How can a binder cover exposed hydrophobic side chains while satisfying the charges around them? That is the problem posed by this largely helical site on a putative addiction module antidote protein from a Dependentiae bacterium. Every structure and binding outcome here is computed, and none comes from an assay.

Target sequence: MTRKKRAYRNLQELIADNVQDPQEAAAYLKAALEDEDERVFLLALRDVLEARGGGISDLAQSTGLNKQNLYRMLSKKGNPRLTSLKMVLHSIGFEMDIKPLKK

Starting nanobody: QVQLQESGGGLVQAGGSLRLSCAASGYNISKAHVGWYRQAPGKEREFVAAILPGSYLNYADSVKGRFTISRDNAKNTVYLQMNSLKPEDTAVYYCAAIDKKNPSGEYWGQGTQVTVSS

Predicted starting complex, target first:
Amino acid sequence: MTRKKRAYRNLQELIADNVQDPQEAAAYLKAALEDEDERVFLLALRDVLEARGGGISDLAQSTGLNKQNLYRMLSKKGNPRLTSLKMVLHSIGFEMDIKPLKK
Amino acid sequence: QVQLQESGGGLVQAGGSLRLSCAASGYNISKAHVGWYRQAPGKEREFVAAILPGSYLNYADSVKGRFTISRDNAKNTVYLQMNSLKPEDTAVYYCAAIDKKNPSGEYWGQGTQVTVSS
């Protein structure tokens, strides 16, 4: 029998709910970009994609991109090309913006 | 083998402070989704605070402004600083972690008791 869903939300469910708000999703992605480890941003991007964009499978179908390549790109071993990164961001309602460094 | 060990609970008067620790072994907490939950007697477990990759923070409304979650990567430990404690904060506090590479779900500690007296 299917396990009864618990009354509290686990962390993954909480993340998915929070990033439905575009401002919260942007804040999460921005915080992840500030980490020195580029994999942190890829992990955050995957969280947002799965919550807002229907996940990697839906992205592959809508863009015609190879599903296996998308999984690899967003994995801990990923090194996305700029065009692929832009496409993923656009699919979840975001774009890249360039700001001058402060100081 | 993943283990999470909470510590730092105890008895404190209302208005006081405690710092809880969640030390991890067999699991790299620095890039993980880590959270604190609590369960009071006769109540369901509820979310308290989370720290996500990139140090993105999230708090339950009932603790916002009073509790601060943080992590120390060198010690592989997540902290919950609890200030301005109230009797309604009395509960067993649990540390939880989710590794997105592990589809079986969450890792949990055994819990640490926090008791806030009037």
């Amino acid at each position: 029998m299917t396990r009864k869903k618990r009354a509290y939300r686990n962390l993954q469910e909480l993340i998915a709910d929070n990033v439905q708000d575009p401002q919260e999703a942007a804040a999460y992605l921005k915080a992840a970009l500030e980490d020195e480890d580029e994999r942190v941003f890829l992990l955050a991007l995957r969280d947002v994609l799965e919550a807002r964009g229907g996940g990697i499978s839906d992205l592959a179908q809508s863009t015609g991109l190879n599903k296996q390549n998308l999984y690899r790109m967003l994995s801990k071993k990923g090194n996305p090309r700029l065009t692929s990164l832009k496409m993923v961001l656009h699919s979840i309602g975001f774009e890249m913006d360039i700001k001058p460094l402060k100081k | 083998q993943v283990q999470l060990q909470e510590s730092g609970g105890g008895l404190v008067q209302a208005g006081g402070s405690l710092r809880l620790s969640c030390a991890a072994s067999g699991y790299n907490i620095s890039k993980a989704h880590v959270g604190w939950y609590r369960q009071a007697p006769g109540k369901e477990r509820e979310f308290v605070a989370a720290i996500l990759p990139g140090s993105y923070l999230n708090y339950a409304d009932s603790v916002k402004g009073r509790f601060t979650i943080s992590r120390d990567n060198a010690k592989n430990t997540v902290y919950l600083q609890m200030n301005s404690l109230k009797p309604e904060d009395t509960a067993v506090y649990y540390c939880a972690a989710i590794d997105k590479k592990n589809p079986s779900g969450e890792y949990w500690g055994q819990g640490t008791q926090v008791t806030v007296s009037s």

Numbering is sequential along each chain, not by an antibody scheme. Swapped residues belong to the binder, and the partners they touch belong to the target. Each design modifies the current lead, initially the starting nanobody, and is judged against it.

## Design 1: Across the CDRs

Q: His33 touches target Ile15 and hydrogen-bonds to Asp47, Gly35 grazes Leu11, Tyr56 contacts Glu24, Ala27, Tyr28 and Ala31, and Glu106 meets Asn10. Do H33L, G35M, Y56R and E106Q help or hurt?

A: They hurt predicted binding badly. No reliable pose emerges, so contacts cannot show which swap is responsible.

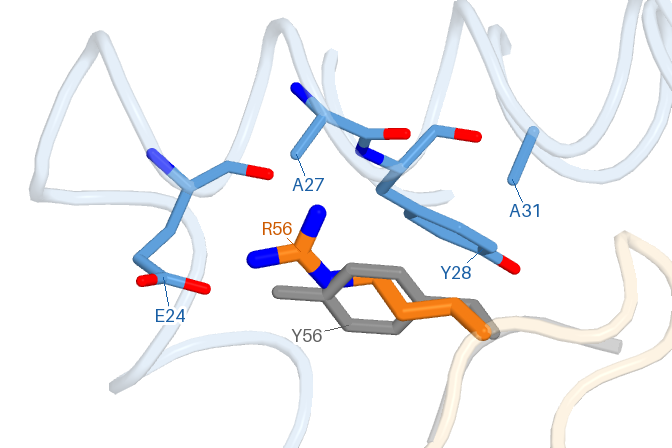
Y56R is overlaid on the earlier pose near target Glu24 and Tyr28, with the old side chain gray, the new orange and target residues blue. In every panel, a dashed line is a polar contact in that particular model; the discussion ignores those that don't recur across predictions.

## Design 2: A CDR1 charge

Q: Lys31 forms a salt bridge with target Asp35 and rests against Asp37 and Val40. What would you expect from K31R?

A: Expect roughly unchanged binding. Arginine keeps the packing and pairs with Asp37 instead, apparently an even trade. The current lead keeps lysine.

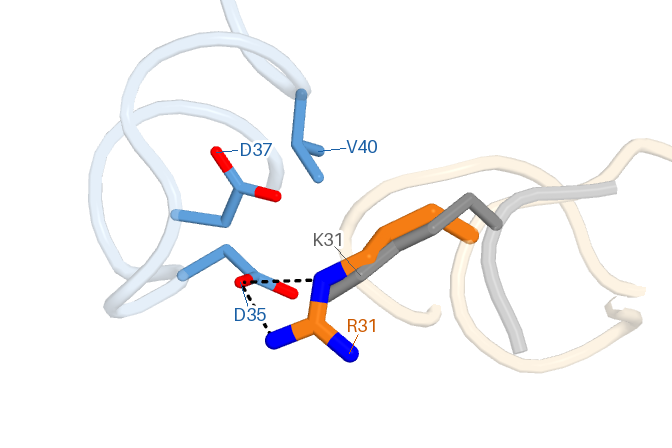
K31R is shown with target Asp35, Asp37 and Val40.

## Design 3: Serine and glutamine

Q: In CDR2, Tyr56 hydrogen-bonds to target Glu24 and lies along its helix, while Glu106 in CDR3 touches Asn10. How do Y56S and E106Q affect affinity?

A: There is no discernible predicted effect. In a shifted pose, serine hydrogen-bonds to Asn18 and Glu24, and glutamine to the Leu11 backbone, perhaps compensating for the missing ring.

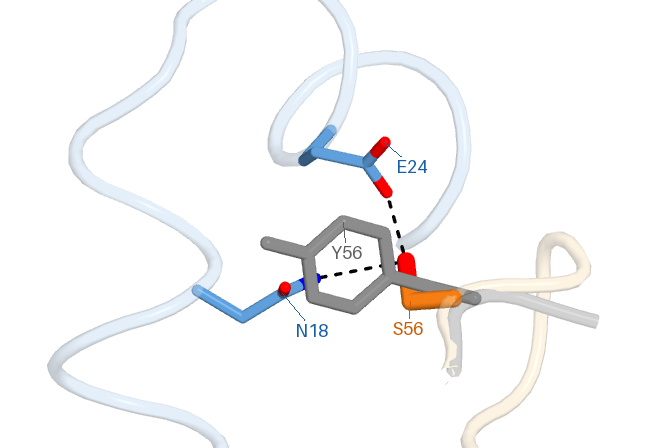
Y56S is shown near target Asn18 and Glu24, with the old binder overlaid on the new pose.

## Design 4: Along CDR2

Q: Leu52 rests on target Ile15 and Tyr28, Pro53 and Gly54 skim Val40, and Tyr56 covers Ala27, Tyr28 and Ala31. Which way do L52T, P53Y, G54L and Y56L shift affinity?

A: Sharply downward, the prediction says, with no dependable pose. Replacing both proline and glycine may reshape the loop, though no swap is isolated.

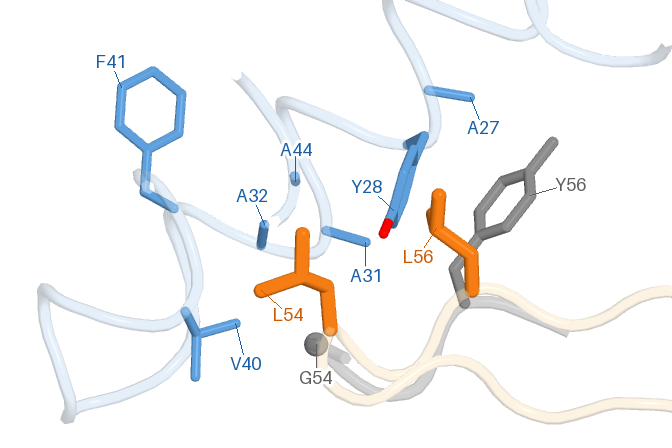
Y56L and G54L are overlaid on the earlier pose near target Tyr28, Ala31 and Val40.

## Design 5: Methionine and arginines

Q: Gly54 skims target Ala31, Tyr56 bonds to Glu24, Asn58 touches Leu14, and Lys101 lacks a steady partner. Is a design with G54M, Y56R, N58R and K101R at least as good as the current lead?

A: Yes, it is predicted to match it, without displacing it. The pose shifts: Met54 touches Ala27 and Lys30, Arg58 bonds to Asn18, and Arg56 and Arg101 form salt bridges with Glu24 and Asp35, respectively. Losses elsewhere, including binder His33's bond to Asp47, may cancel these gains.

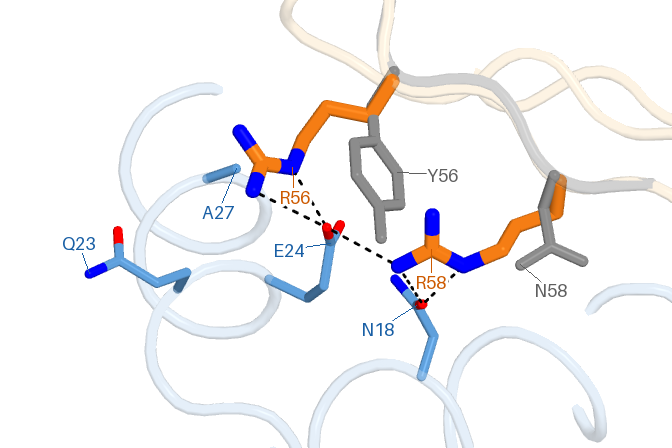
Y56R and N58R are shown near target Asn18 and Glu24, with the old binder overlaid on the new pose.

## Design 6: At the loop bases

Q: Val34 in CDR1 and Ala96 in CDR3 hardly reach target Leu11. Is the effect of V34T with A96G positive, negative or null?

A: Negative, in the prediction, and the pose becomes uncertain. Such faint contacts explain little, so these residues may instead support the nanobody's fold.

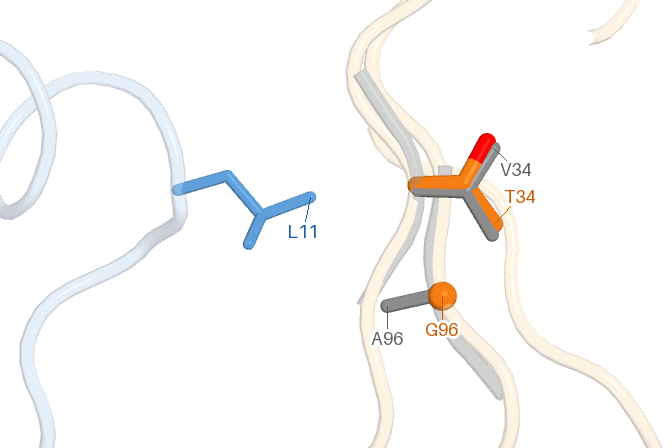
V34T and A96G are shown with target Leu11.

## Design 7: Serine and leucine

Q: Gly35 in CDR1 grazes target Leu11, and Tyr56 offers a hydroxyl to Glu24 and a ring to Tyr28. Do G35S and Y56L help or hurt?

A: They greatly hurt modelled binding, leaving no trustworthy pose. Leucine cannot hydrogen-bond to Glu24, and serine may crowd the space glycine leaves open. Either could matter.

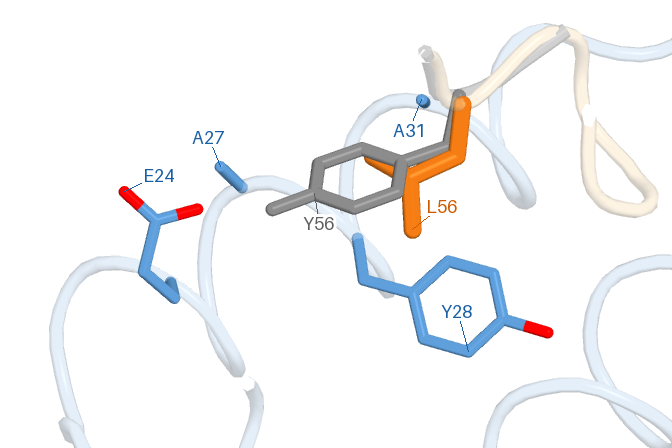
Y56L is overlaid on the earlier pose near target Glu24 and Tyr28.

## Design 8: Redistributing bulk

Q: Lys31 pairs with target Asp35, Ala50 grazes Leu11, Gly54 skims Ala31 and Ala32, and Asn58 touches Leu14. What would you expect from K31I, A50L, G54Y and N58G?

A: Expect much weaker binding. The binder cannot be placed reliably, plausibly because it loses a salt bridge while adding bulk where there is little room.

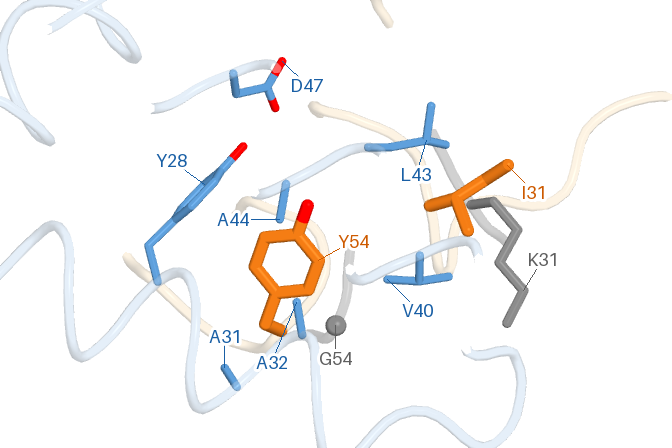
G54Y and K31I are shown with target Tyr28, Ala31 and Val40.

## Design 9: Trading polarity

Q: Leu52 sits against target Ile15 and Tyr28, and Glu106 against Asn10. How do L52Q and E106I affect affinity?

A: Predicted affinity decreases steeply, and no clear pose forms. Both swaps may mismatch their surroundings, bringing an amide to a hydrophobic patch and a hydrocarbon to a polar neighbor.

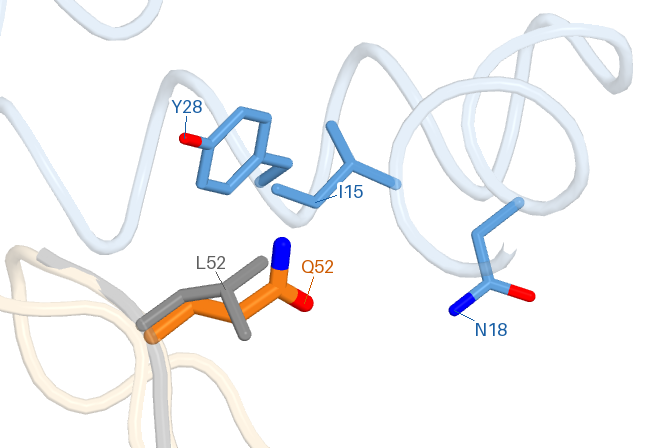
L52Q is shown with target Ile15, Asn18 and Tyr28.

## Design 10: Around target Leu11

Q: Gly35 and Ala96 graze target Leu11, Ile98 contacts Leu11 and Gln12, and Leu52 covers Ile15. Which way do G35E, L52F, A96Y and I98L shift affinity?

A: Far downward, by prediction, without a credible pose. Crowding from glutamate and tyrosine at formerly small positions is one possible cause.

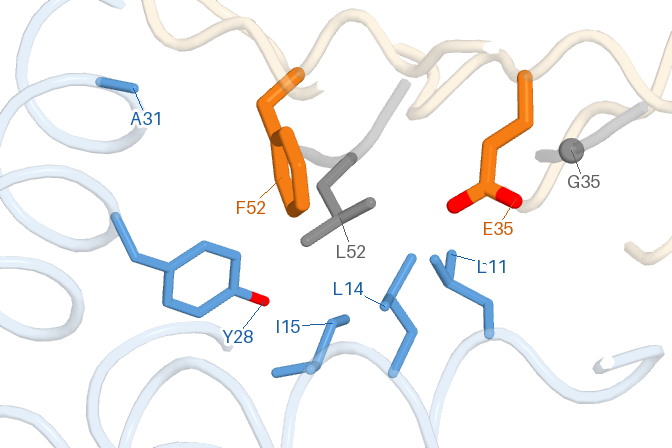
L52F and G35E are shown with target Leu11, Ile15 and Tyr28.

## Design 11: Serine and alanine

Q: Gly35 lies just within reach of target Leu11, while Tyr56 spans Glu24 to Ala31. Does G35S with Y56A at least equal the current lead?

A: No, it is predicted to fall far short, with the pose unresolved. Design 3 tolerates losing the ring, so suspicion falls on G35S or on alanine's inability to bond to Glu24.

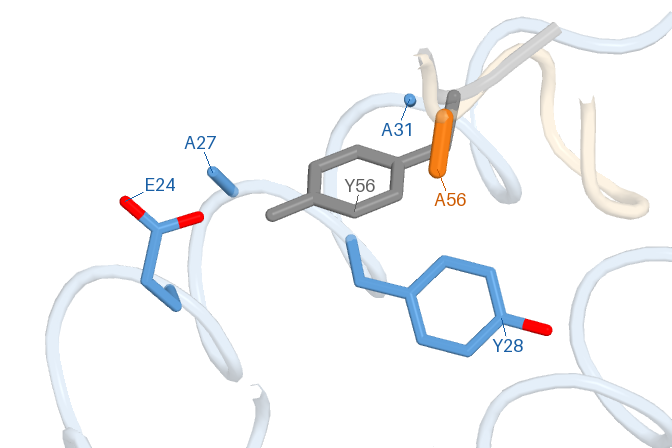
Y56A is overlaid on the earlier pose near target Glu24 and Tyr28.

## Design 12: An acid and an isomer

Q: Leu52 contacts target Ile15 and Tyr28, and Ile98 contacts Leu11 and Gln12. Is the effect of L52D with I98L positive, negative or null?

A: Strongly negative for computed binding, with no settled pose. Aspartate is the likelier cause, since burying a charge against hydrophobic side chains strips away its water.

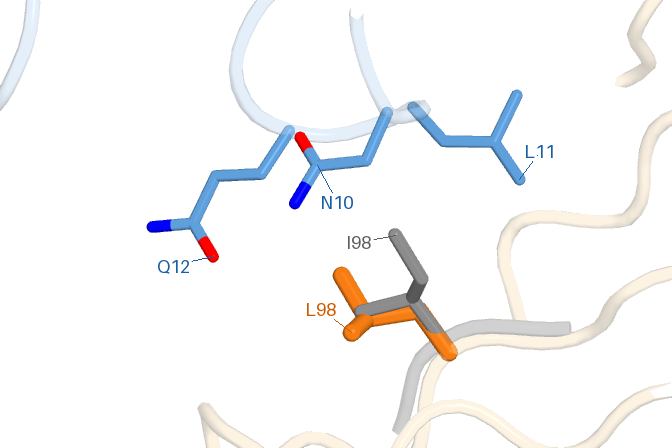
I98L is overlaid on the earlier pose near target Asn10, Leu11 and Gln12.

## Design 13: Within CDR3

Q: Ile98 leans on target Leu11 and Gln12, while Lys101 makes no lasting contact. Do I98L and K101M help or hurt?

A: They help predicted binding, and this becomes the current lead. Leu98 keeps the same partners, while Met101 lies against Arg39, Val40 and Leu43 and makes a backbone hydrogen bond to Lys76. Binder Asn102 also bonds to Lys76. Methionine's new nonpolar contact probably drives the gain, although it is not tested alone.

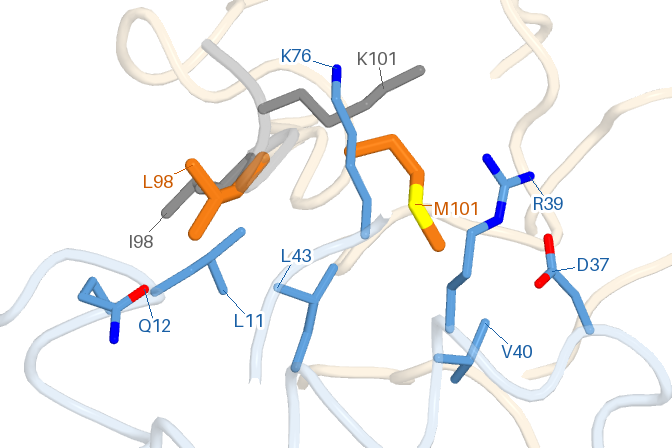
K101M and I98L are shown near target Leu11, Arg39, Leu43 and Lys76, with the old binder overlaid on the new pose.

## Design 14: Changing sizes

Q: Ser30 grazes target Asp35, Leu52 covers Ile15 and Tyr28, Gly54 skims Ala31, and Leu98 touches Leu11 and Gln12. What would you expect from S30L, L52M, G54Y and L98S?

A: Expect far weaker binding. Tyr54 reaches Tyr28, Ala31, Ala32 and Val40, but Met52 loses Tyr28, Ser98 loses Gln12, and Leu30 finds no steady partner. The added ring may disturb neighboring packing, so new contacts need not mean a better fit.

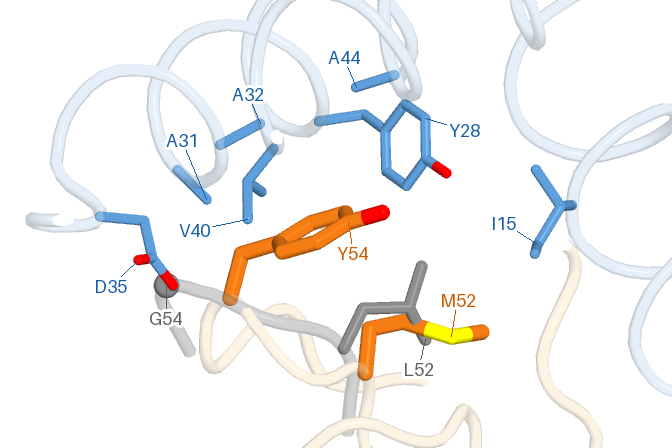
G54Y and L52M are shown with target Ile15, Tyr28, Ala31 and Val40.

## Design 15: Threonine in CDR3

Q: Leu98 rests against target Leu11 and Gln12. How does L98T affect affinity?

A: No effect is discernible in the prediction. Threonine holds no steady contact, suggesting that packing here contributes little. The current lead keeps leucine.

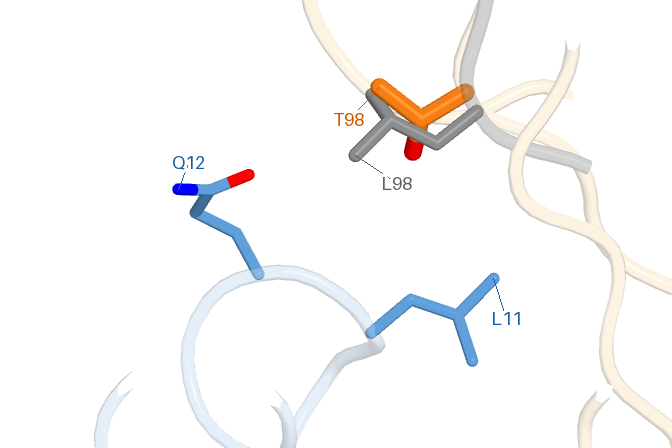
L98T is shown with target Leu11 and Gln12.

## Design 16: The CDR2 proline

Q: Pro53 touches target Val40. Which way does P53L shift affinity?

A: Upward; predicted affinity rises, and the swap joins the current lead. Leucine keeps Val40 and extends to Tyr28, Leu43 and Ala44. This lone swap earns the credit, probably by filling a hydrophobic hollow between target helices.

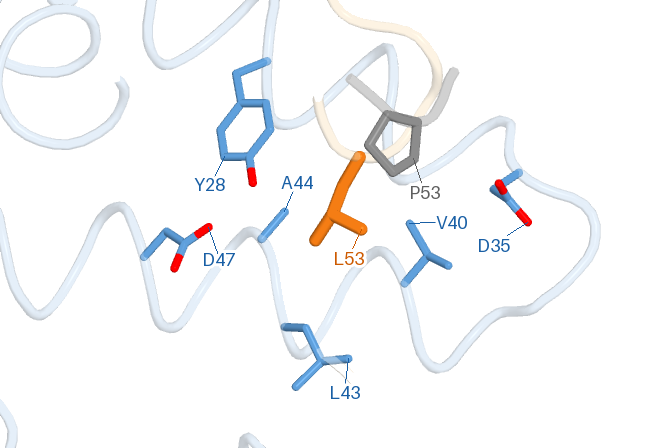
P53L is shown with target Tyr28, Val40, Leu43 and Ala44.

## Design 17: Along one target helix

Q: In the current lead, His33 touches target Leu11 and Tyr28 and bonds to Asp47. Leu52 meets Ile15, Asn58 meets Leu14, and Leu98 meets Gln12. Is a design with H33Q, L52F, N58L and L98Y at least as good?

A: Yes, it surpasses the current lead in predicted binding and replaces it. Gln33 touches Leu11 and hydrogen-bonds to Gln12, Phe52 spans Leu11 and Ile15, Leu58 covers Leu14 and Asn18, and Tyr98 lies against Gln12. Fuller coverage of this helix may explain the shared gain. L52F also appears in design 10, so a swap's company matters.

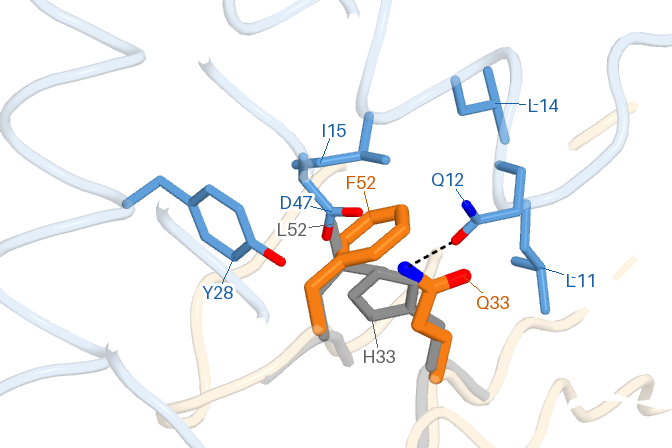
H33Q and L52F are shown with target Leu11, Gln12, Ile15 and Asp47.

## Design 18: Methionine in CDR3

Q: Tyr98 leans on target Gln12. Is the effect of Y98M positive, negative or null?

A: About null, as modelled. Methionine only brushes Leu11 and Gln12, while binder Tyr37 gains contact with Leu11. The position again seems permissive, and tyrosine stays.

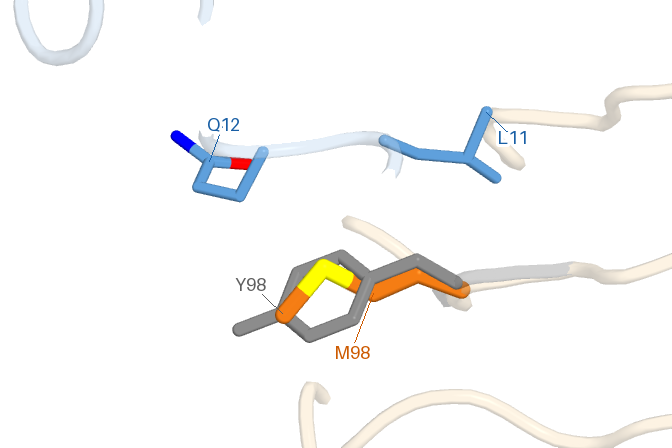
Y98M is shown with target Leu11 and Gln12.

## What the target wants

Design 17 is the best overall, predicted to bind far better than the starting nanobody. It carries H33Q, L52F, P53L, N58L, I98Y and K101M.

Final sequence: QVQLQESGGGLVQAGGSLRLSCAASGYNISKAQVGWYRQAPGKEREFVAAIFLGSYLLYADSVKGRFTISRDNAKNTVYLQMNSLKPEDTAVYYCAAYDKMNPSGEYWGQGTQVTVSS

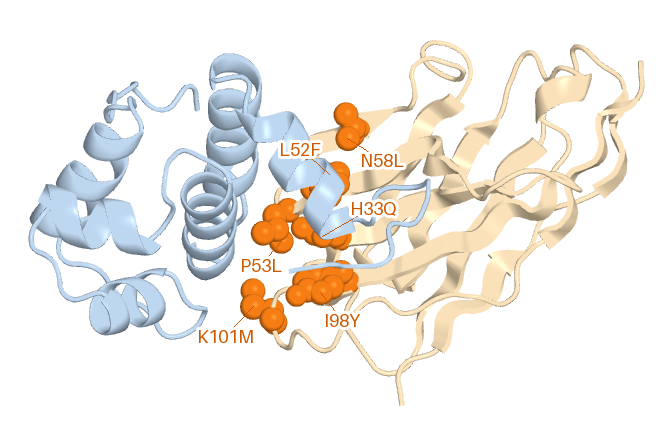
The final complex shows the target in pale blue, the binder in pale orange and side chains changed from the start as orange spheres.

The predictions favor hydrophobic binder side chains over two target patches. Binder Phe52 and Leu58 cover the helix bearing Leu11, Leu14 and Ile15, while binder Leu53 and Met101 converge around target Leu43. Of these, only Leu53 has its benefit isolated. Binder framework residues Tyr37, Arg45 and Trp108 surround target Tyr8, and Phe47 adds to the cover on Leu14.

Around these patches, the favored design has polar partners: binder Lys31 for target Asp35, Lys100 for Asp47, Gln33 for Gln12 and Tyr56 for Glu24. Binder position 31 also accepts arginine, and position 98 tolerates varied side chains.

The predictions lean against polar replacements at binder position 52, side chains at 56 that cannot bond to Glu24, tyrosine at 54, and changes to Gly35 or Ala96. These cautions all come from combined swaps, so each remains an inference.